The target is methylated-DNA--protein-cysteine methyltransferase, from Bacteria candidate phyla: MNKKSFKDKVLEIVANIPKGSTMTYKEVAIAAKSPRAFRAVGTIMAHNFNPKIPCHRVIKSSGQIGNYNRGGERKKQAILKQEKAI

We start from this nanobody, numbered sequentially rather than by an antibody scheme: QVQLQESGGGLVQPGGSLRLSCAASGFLFSIHAMSWVRQAPGEGREWVSYINFIGDRTYYADSVKGRFTIARDNVKNTLYLLMDSLKSDDTAVYYCARLRRAYIDGEMEYEPDVWGQGTQVTVSS

The predicted pose of the binder on its target:
């Protein structure tokens, strides 16, 4: 496909974040070539329930973990600690 | 197969120049910050330079500032180190490293999670 939607770019980028690493919502937006669209990245992550996409690896620019649609911030923090990303 | 492969090392006279390359494969290169790290004989590894994933922020060790330039080509999946005004103290094996980001104790840390095999740079008259 010669043109990917913004959503498809975001999901591809997030799928490639390795275990033990993170990206910020702003960094994902930049990598998807829409640097101002970081709120839209958050919306895409909030609506993604495909477990193959590691949405928990996307955090806030402040370093705060942020919410997680599969068990909230506490669950996300636990997964990230288990992965040694925090 | 996640892999980093350095090339471009060699023997050069003091004051000379070299361009190191690091070819990345098996992962999405364009989302990773990268570093060059060197190890002189009998010494530990010394961080040389850093570049963020889009290439618009770079940092250098004081020992190489003004002489070395880090660059990346996210289309060719290649990291570069342009070394000018080389001195004998620059003799080392140069490693390309992929960095992971982690927040530890409220601080963002970068640490290598993939290393290349290294390329030898020798500066002697």
């Amino acid at each position: 496909m010669n043109k990917k939607s913004f959503k498809d770019k975001v999901l591809e980028i997030v799928a490639n974040i390795p275990k033990g690493s993170t990206m910020t919502y702003k960094e994902v937006a930049i990598a998807a070539k829409s640097p101002r669209a970081f709120r839209a990245v958050g919306t895409i992550m909030a609506h993604n329930f495909n477990p193959k996409i590691p949405c928990h690896r996307v955090i806030k620019s402040s370093g705060q973990i942020g919410n997680y649609n599969r068990g909230g911030e506490r669950k996300k923090q636990a997964i990230l600690k288990q992965e040694k990303a925090i | 197969q996640v892999q980093l492969q350095e090339s471009g090392g060699g023997l050069v006279q003091p004051g000379g120049s070299l361009r190191l390359s690091c070819a990345a494969s098996g992962f999405l290169f364009s989302i990773h910050a990268m570093s060059w790290v060197r190890q002189a004989p009998g010494e530990g590894r010394e961080w040389v330079s850093y570049i963020n994933f889009i290439g618009d922020r770079t940092y250098y060790a004081d020992s190489v500032k003004g002489r070395f330039t880090i660059a990346r080509d996210n289309v060719k999946n290649t990291l570069y180190l342009l070394m000018d005004s080389l001195k004998s103290d620059d003799t080392a094996v140069y490693y390309c490293a992929r960095l992971r980001r982690a927040y530890i104790d409220g601080e963002m840390e970068y640490e290598p999670d993939v290393w290349g095999q290294g390329t030898q740079v020798t500066v002697s008259s």

All structures and outcomes here are computed predictions, untested by experiment.

Our first mutant is H32I+Y103I, and it is predicted to associate with the target far more readily than the starting design. In CDR1, Ile32 rests on the target's Pro18, as histidine did. In CDR3, Ile103 gives up tyrosine's contacts with the target's Ser61, Ser62 and Gly63, but keeps Ile59 and the backbone hydrogen bond with Ala85, and adds Ile86. An aliphatic side chain may suit those isoleucines, though we cannot separate the two mutations. The binder's Ile31, Arg98 and Met108 also pick up the target's Ile13, Pro18 and Gly63, respectively. This becomes our working design.

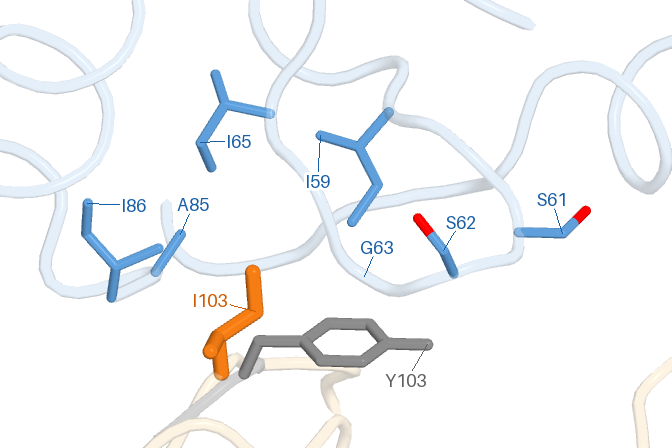
Y103I is shown with the old side chain gray, the new one orange, and target residues including Ile59, Ala85 and Ile86 blue. Dashes in these pictures mark polar contacts in a single prediction; a bond that most other predictions lack is treated as absent in the text.

When R100S+R101N is introduced, predicted binding is greatly weakened. In the working design, Arg100 hydrogen-bonds to the target's backbone at Gly20 and Lys84. Arg101 bonds through its own backbone to the target's Ser21 and Thr22, and forms a salt bridge with Glu27. The mutant cannot be placed reliably, perhaps because short, neutral side chains lack arginine's reach and charge.

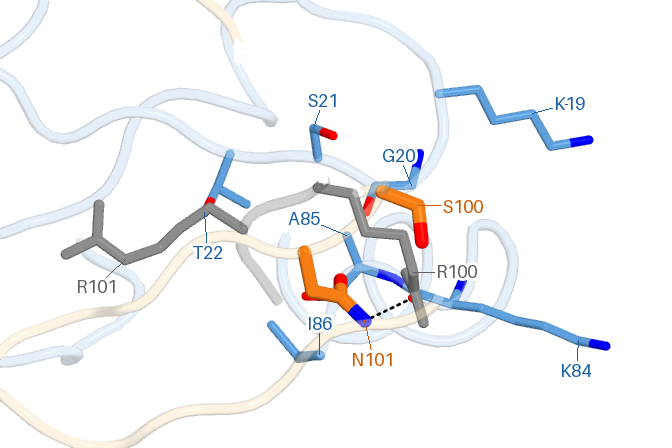
R100S+R101N is shown beside the target's Gly20, Ser21, Thr22 and Lys84.

The I31L+A102V mutant, set against the working design, is a much weaker predicted binder. Ile31 lies against the target's Ile13, Asn16 and Met23, whereas leucine keeps only Ile13. Val102 meets the target's Ala85 just as alanine did. Although the binder's Met108 gains the target's Ser61, its Phe53 and Arg98 come away from the target's Ile30 and Pro18. The different branching at position 31 may unsettle the surrounding fit.

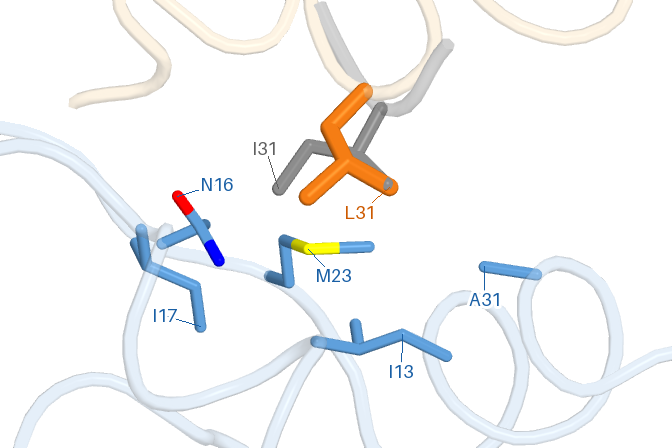
I31L is shown among the target's Ile13, Asn16, Ile17 and Met23.

If the binder is given F53M+R98Y, it is expected to bind far worse. Phe53, in CDR2, spreads its ring across the target's Met23, Glu27, Ile30 and Ala31, a mostly helical patch, while Arg98 leans on the target's Pro18. Flexible methionine may be a poor substitute for that flat ring, but with no dependable model of this complex, either mutation could be responsible.

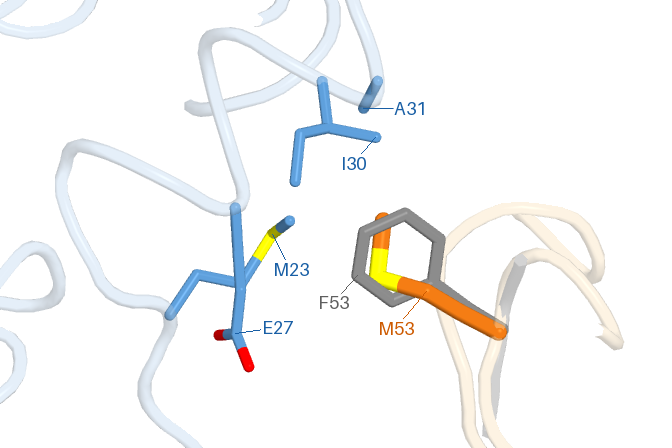
F53M is overlaid on the working design's pose, near the target's Met23, Glu27, Ile30 and Ala31.

For I31Q+I32W, the computed result is a large loss of binding. These CDR1 isoleucines normally cover the target's Ile13, Asn16, Met23 and Pro18, and the mutant has no well-defined bound position. A polar amide and a bulky indole plausibly fit this largely nonpolar surface badly.

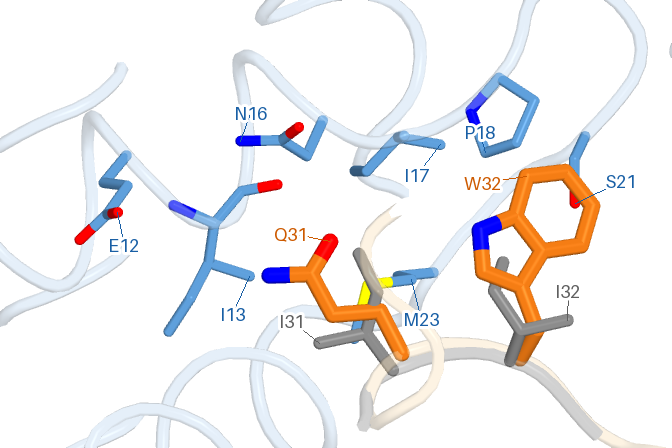
I31Q+I32W is superimposed on the working design's pose, by the target's Ile13, Asn16, Pro18 and Met23.

With I31W+M108S, the modelled interface binds far worse. The mutations replace Ile31, beside the target's Ile13 and Met23, and Met108, the CDR3 residue touching the target's Gly63. Tryptophan may be too large and serine too short, although the predicted arrangement is too uncertain to tell us.

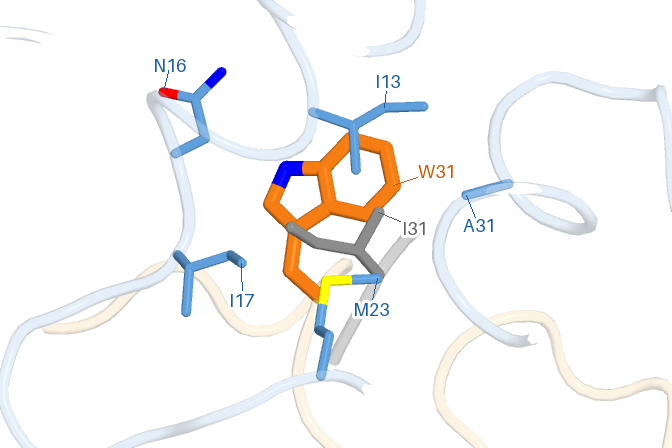
I31W is shown with the target's Ile13, Asn16, Ile17 and Met23.

The L28E+F53D mutant is predicted to associate far less readily than the working design. Leu28, in CDR1, ordinarily touches the target's Asn16. We get no trustworthy placement, but aspartate at position 53 would remove the ring and bring a negative charge near the target's Glu27, a likely source of repulsion.

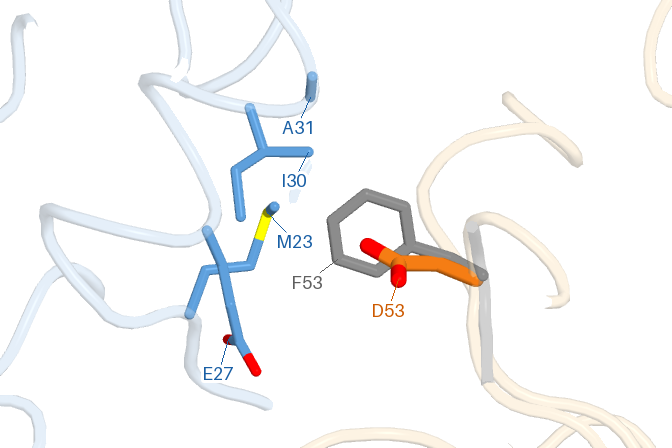
F53D is laid onto the working design's pose, facing the target's Met23, Glu27, Ile30 and Ala31.

When we introduce I31M+R101L, computed binding falls sharply, and the binder finds no clear seat on the target. Leucine cannot reproduce Arg101's salt bridge to the target's Glu27. Methionine keeps position 31 hydrophobic, but presents an unbranched chain to the target's Ile13 and Met23. Both changes could contribute.

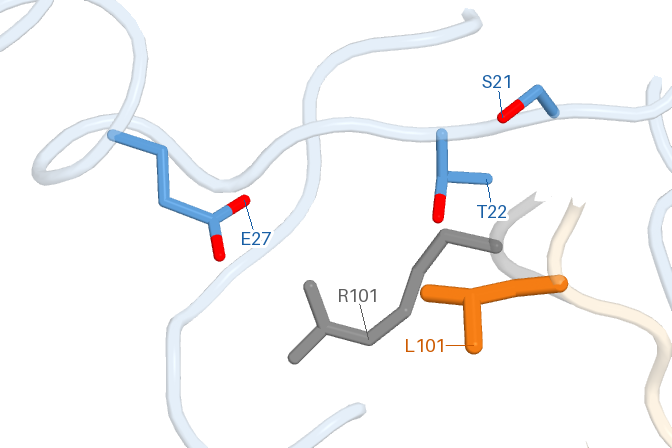
R101L is overlaid on the working design's pose, beside the target's Ser21, Thr22 and Glu27.

R100S+R101S makes a far weaker predicted binder than the working design, again without a reliable complex. Serines can form hydrogen bonds, but are probably too short to span the gaps to the target's Gly20, Lys84 and Glu27. Since both arginines change together, we cannot say which matters more.

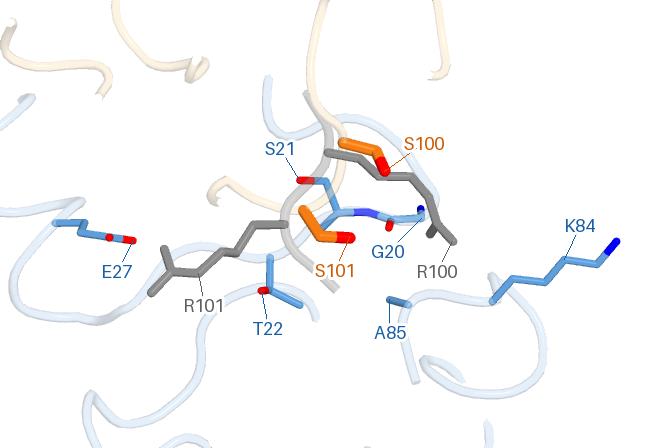
R100S+R101S is superimposed on the working design's pose, with the target's Gly20, Thr22, Glu27 and Lys84.

Give the binder I103T+M108L, and it is expected to bind worse. Thr103 retains the backbone hydrogen bond with the target's Ala85 but loses isoleucine's packing against Ile59 and Ile86. Leu108 makes no lasting contact, where methionine reached the target's Gly63. Arg101 adds a hydrogen bond to the target's Thr22, while the binder's Phe53, Arg98 and Arg100 each shed some packing. This suggests that position 103 needs nonpolar bulk as well as its backbone bond.

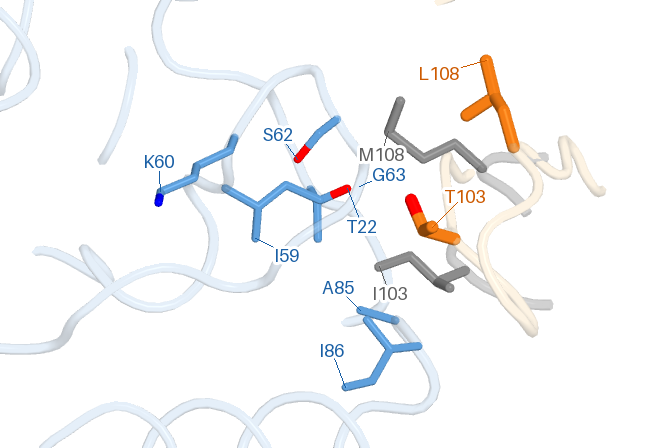
I103T+M108L is shown near the target's Ile59, Gly63, Ala85 and Ile86.

For L28K+I32L, predicted binding comes out about level with the working design. Lys28 still meets the target's Asn16, and Leu32 the target's Pro18, though the binder's Ile31 slips off the target's Ile13. Both mutated positions seem to allow some variation, with lysine's hydrocarbon stem perhaps standing in for leucine. We keep the working design as it is.

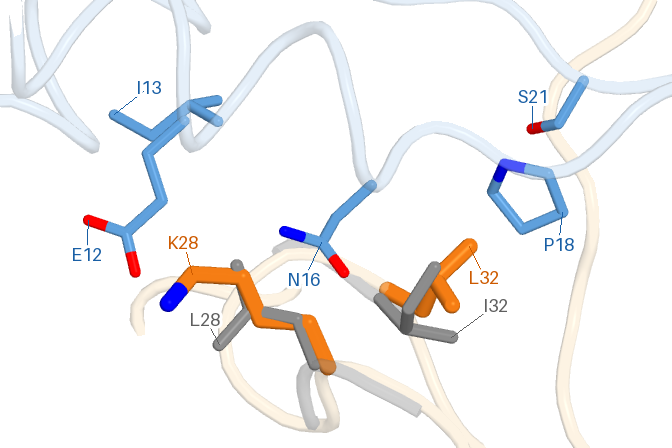
L28K+I32L is shown beside the target's Glu12, Asn16 and Pro18.

With L28R+R98Y, the interface is predicted to bind far worse. Leu28 and Arg98 had touched the target's Asn16 and Pro18, and their replacements cannot be located with confidence. Both mutants containing R98Y fare badly, and a positive charge at position 28 was just tolerated, so suspicion falls on the tyrosine, though it is not tested alone.

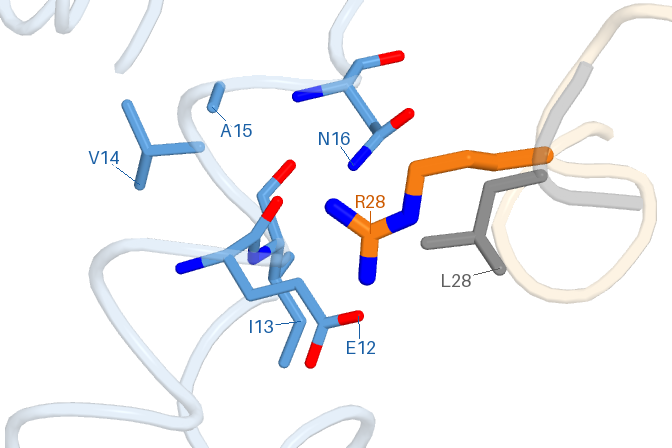
L28R is laid onto the working design's pose, near the target's Glu12, Ile13 and Asn16.

The L28M+M108L mutant is predicted to associate more readily than the working design. Met28 keeps the target's Asn16 and extends along the helix to Glu12, plausibly thanks to its longer chain. Leu108 keeps the target's Gly63 and adds a hydrophobic contact with Ile59. Remember that the same leucine made no lasting contact alongside Thr103, so its fit may depend on that neighbour. We carry both mutations forward in the working design.

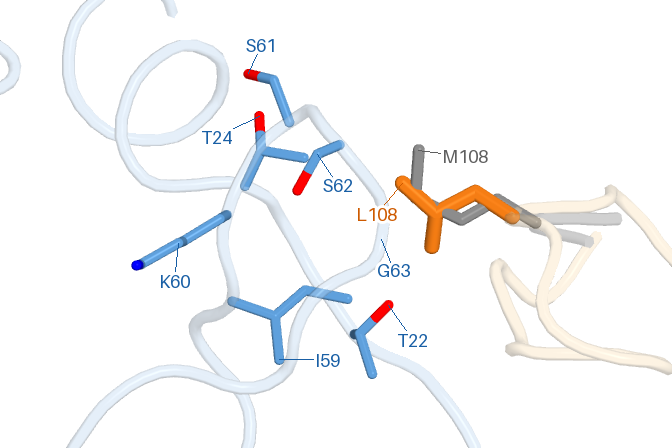
M108L is shown with the target's Ile59, Ser61 and Gly63.

When M28R+I31L goes into this design, modelled binding is greatly weakened. Arg28 stays on the target's Asn16 and turns the contact with Glu12 into a salt bridge. But Leu31 loses the target's Ile17 and Met23, and the binder's Arg98 leaves the target's Pro18. The new charge pair apparently cannot make up for the lost packing.

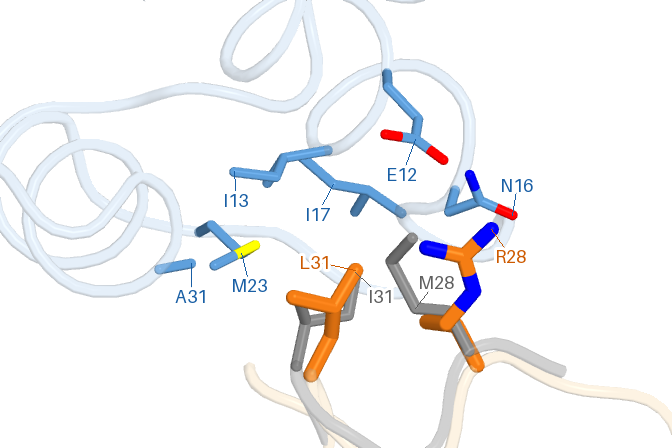
M28R+I31L is shown by the target's Glu12, Ile13, Asn16, Ile17 and Met23.

Compared with the working design, I31L+L108Y is a much weaker predicted binder. Tyr108 preserves leucine's contacts and adds a hydrogen bond to the target's Ser61 backbone. Leu31, however, misses the target's Ile17, and the binder's Phe53, Arg98 and Arg100 lose packing. Every mutant containing I31L does far worse, whatever accompanies it, which suggests that isoleucine's particular shape matters here.

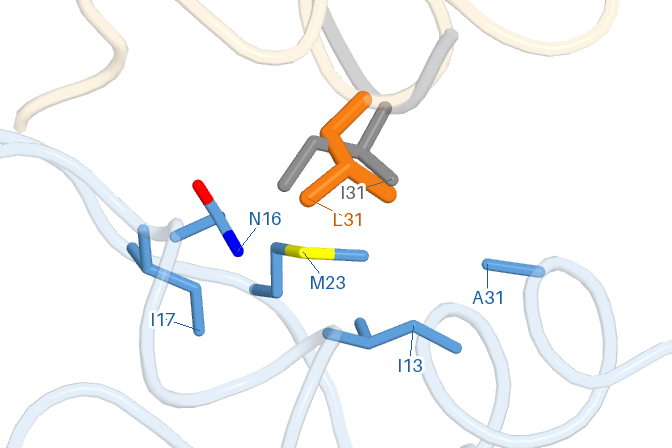
I31L is shown against the target's Ile13, Asn16, Ile17 and Met23.

If the binder receives M28Q+R100S, it is expected to bind far worse, and no convincing complex emerges. Glutamine puts a polar group where Met28 lay along the target's Glu12 and Asn16. Serine probably cannot reach the target's Gly20 and Lys84 as Arg100 did. Keeping the binder's Arg101 is not enough to offset this pair.

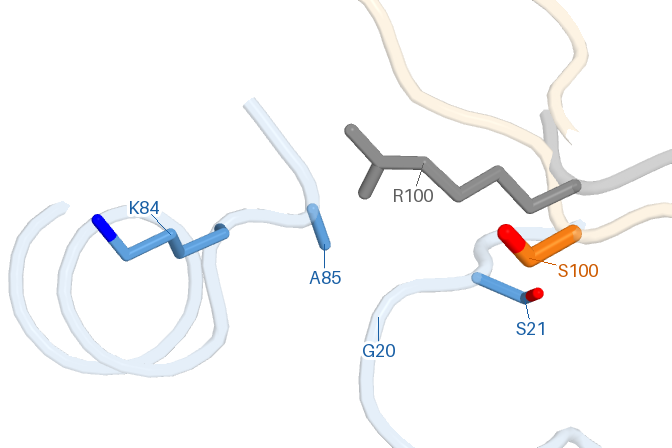
R100S is shown near the target's Gly20, Ser21, Lys84 and Ala85.

For A102H+L108S, the computed result is a loss relative to the working design. His102 maintains alanine's contact with the target's Ala85, whereas Ser108 lets go of the target's Ile59 and Gly63. The missing hydrophobic side chain at position 108 is the simpler explanation, although histidine may carry a cost too.

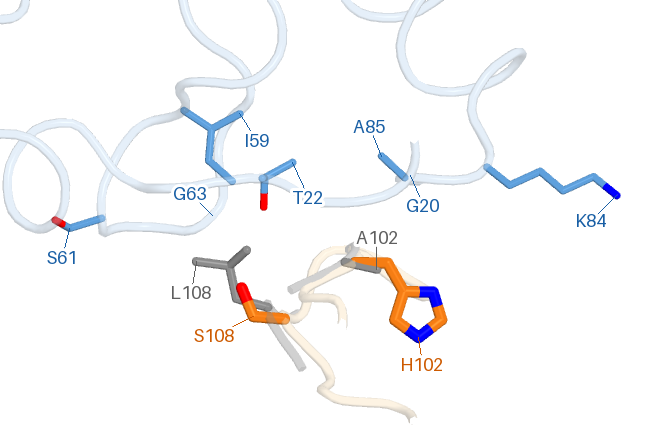
A102H+L108S is shown with the target's Ile59, Gly63 and Ala85.

With I31Q+R101K, the modelled interface binds far worse, and its geometry is uncertain. Lysine retains the positive charge, but may not engage the target's Glu27 as arginine does. Glutamine again brings a polar group to the target's Ile13, Ile17 and Met23, so we cannot tell whether lysine alone would be tolerated.

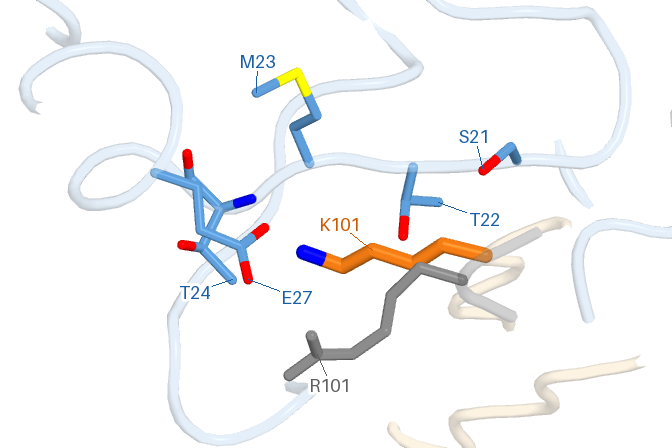
R101K is overlaid on the working design's pose, next to the target's Ser21, Thr22 and Glu27.

The A102L+E107R mutant is predicted to associate more readily than the working design. Leu102 sits on the target's Ala85, as alanine did, and CDR3 position 107 makes no persistent contact as either glutamate or arginine. The contacts therefore do not explain the gain, though a larger nonpolar surface or the charge reversal might. Both mutations are kept.

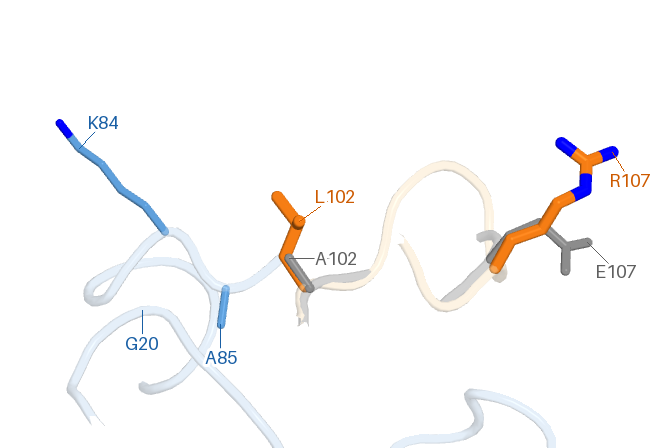
A102L+E107R is shown with the target's Gly20, Lys84 and Ala85.

That makes L28M+H32I+A102L+Y103I+E107R+M108L the best design of the series. It has a confidently modelled interface and is predicted to bind far better than the start.

Here is its sequence: QVQLQESGGGLVQPGGSLRLSCAASGFMFSIIAMSWVRQAPGEGREWVSYINFIGDRTYYADSVKGRFTIARDNVKNTLYLLMDSLKSDDTAVYYCARLRRLIIDGRLEYEPDVWGQGTQVTVSS

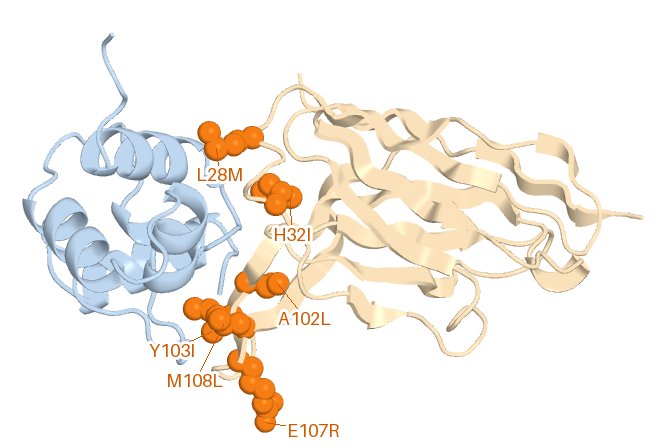
The whole final complex shows the target in pale blue and the binder in pale orange, with side chains that differ from the start as orange spheres.

So what does this target want from a binder? In CDR1 and CDR2, the predictions favor well-fitted hydrophobic side chains. That means isoleucine at position 31 against the target's Ile13, Asn16, Ile17 and Met23, and phenylalanine at 53 over the target's Met23, Glu27, Ile30 and Ala31, with the binder's unvaried Ile54 alongside. Position 32 accepts isoleucine or leucine on the target's Pro18, and methionine at 28 suits the helix bearing the target's Glu12 and Asn16.

In CDR3, they favor keeping arginine at 98 for the target's Pro18, at 100 for its Gly20 and Lys84 backbone, and at 101 for its Glu27. They also favor the aliphatic Leu102, Ile103 and Leu108 around the target's Ile59, Gly63, Ala85 and Ile86.

Because the mutations come in pairs, these individual preferences remain inferences. With that caution, the predictions argue against replacing the binder's Ile31, even with leucine, removing the ring at 53, exchanging those arginines, or putting small polar residues at 103 and 108.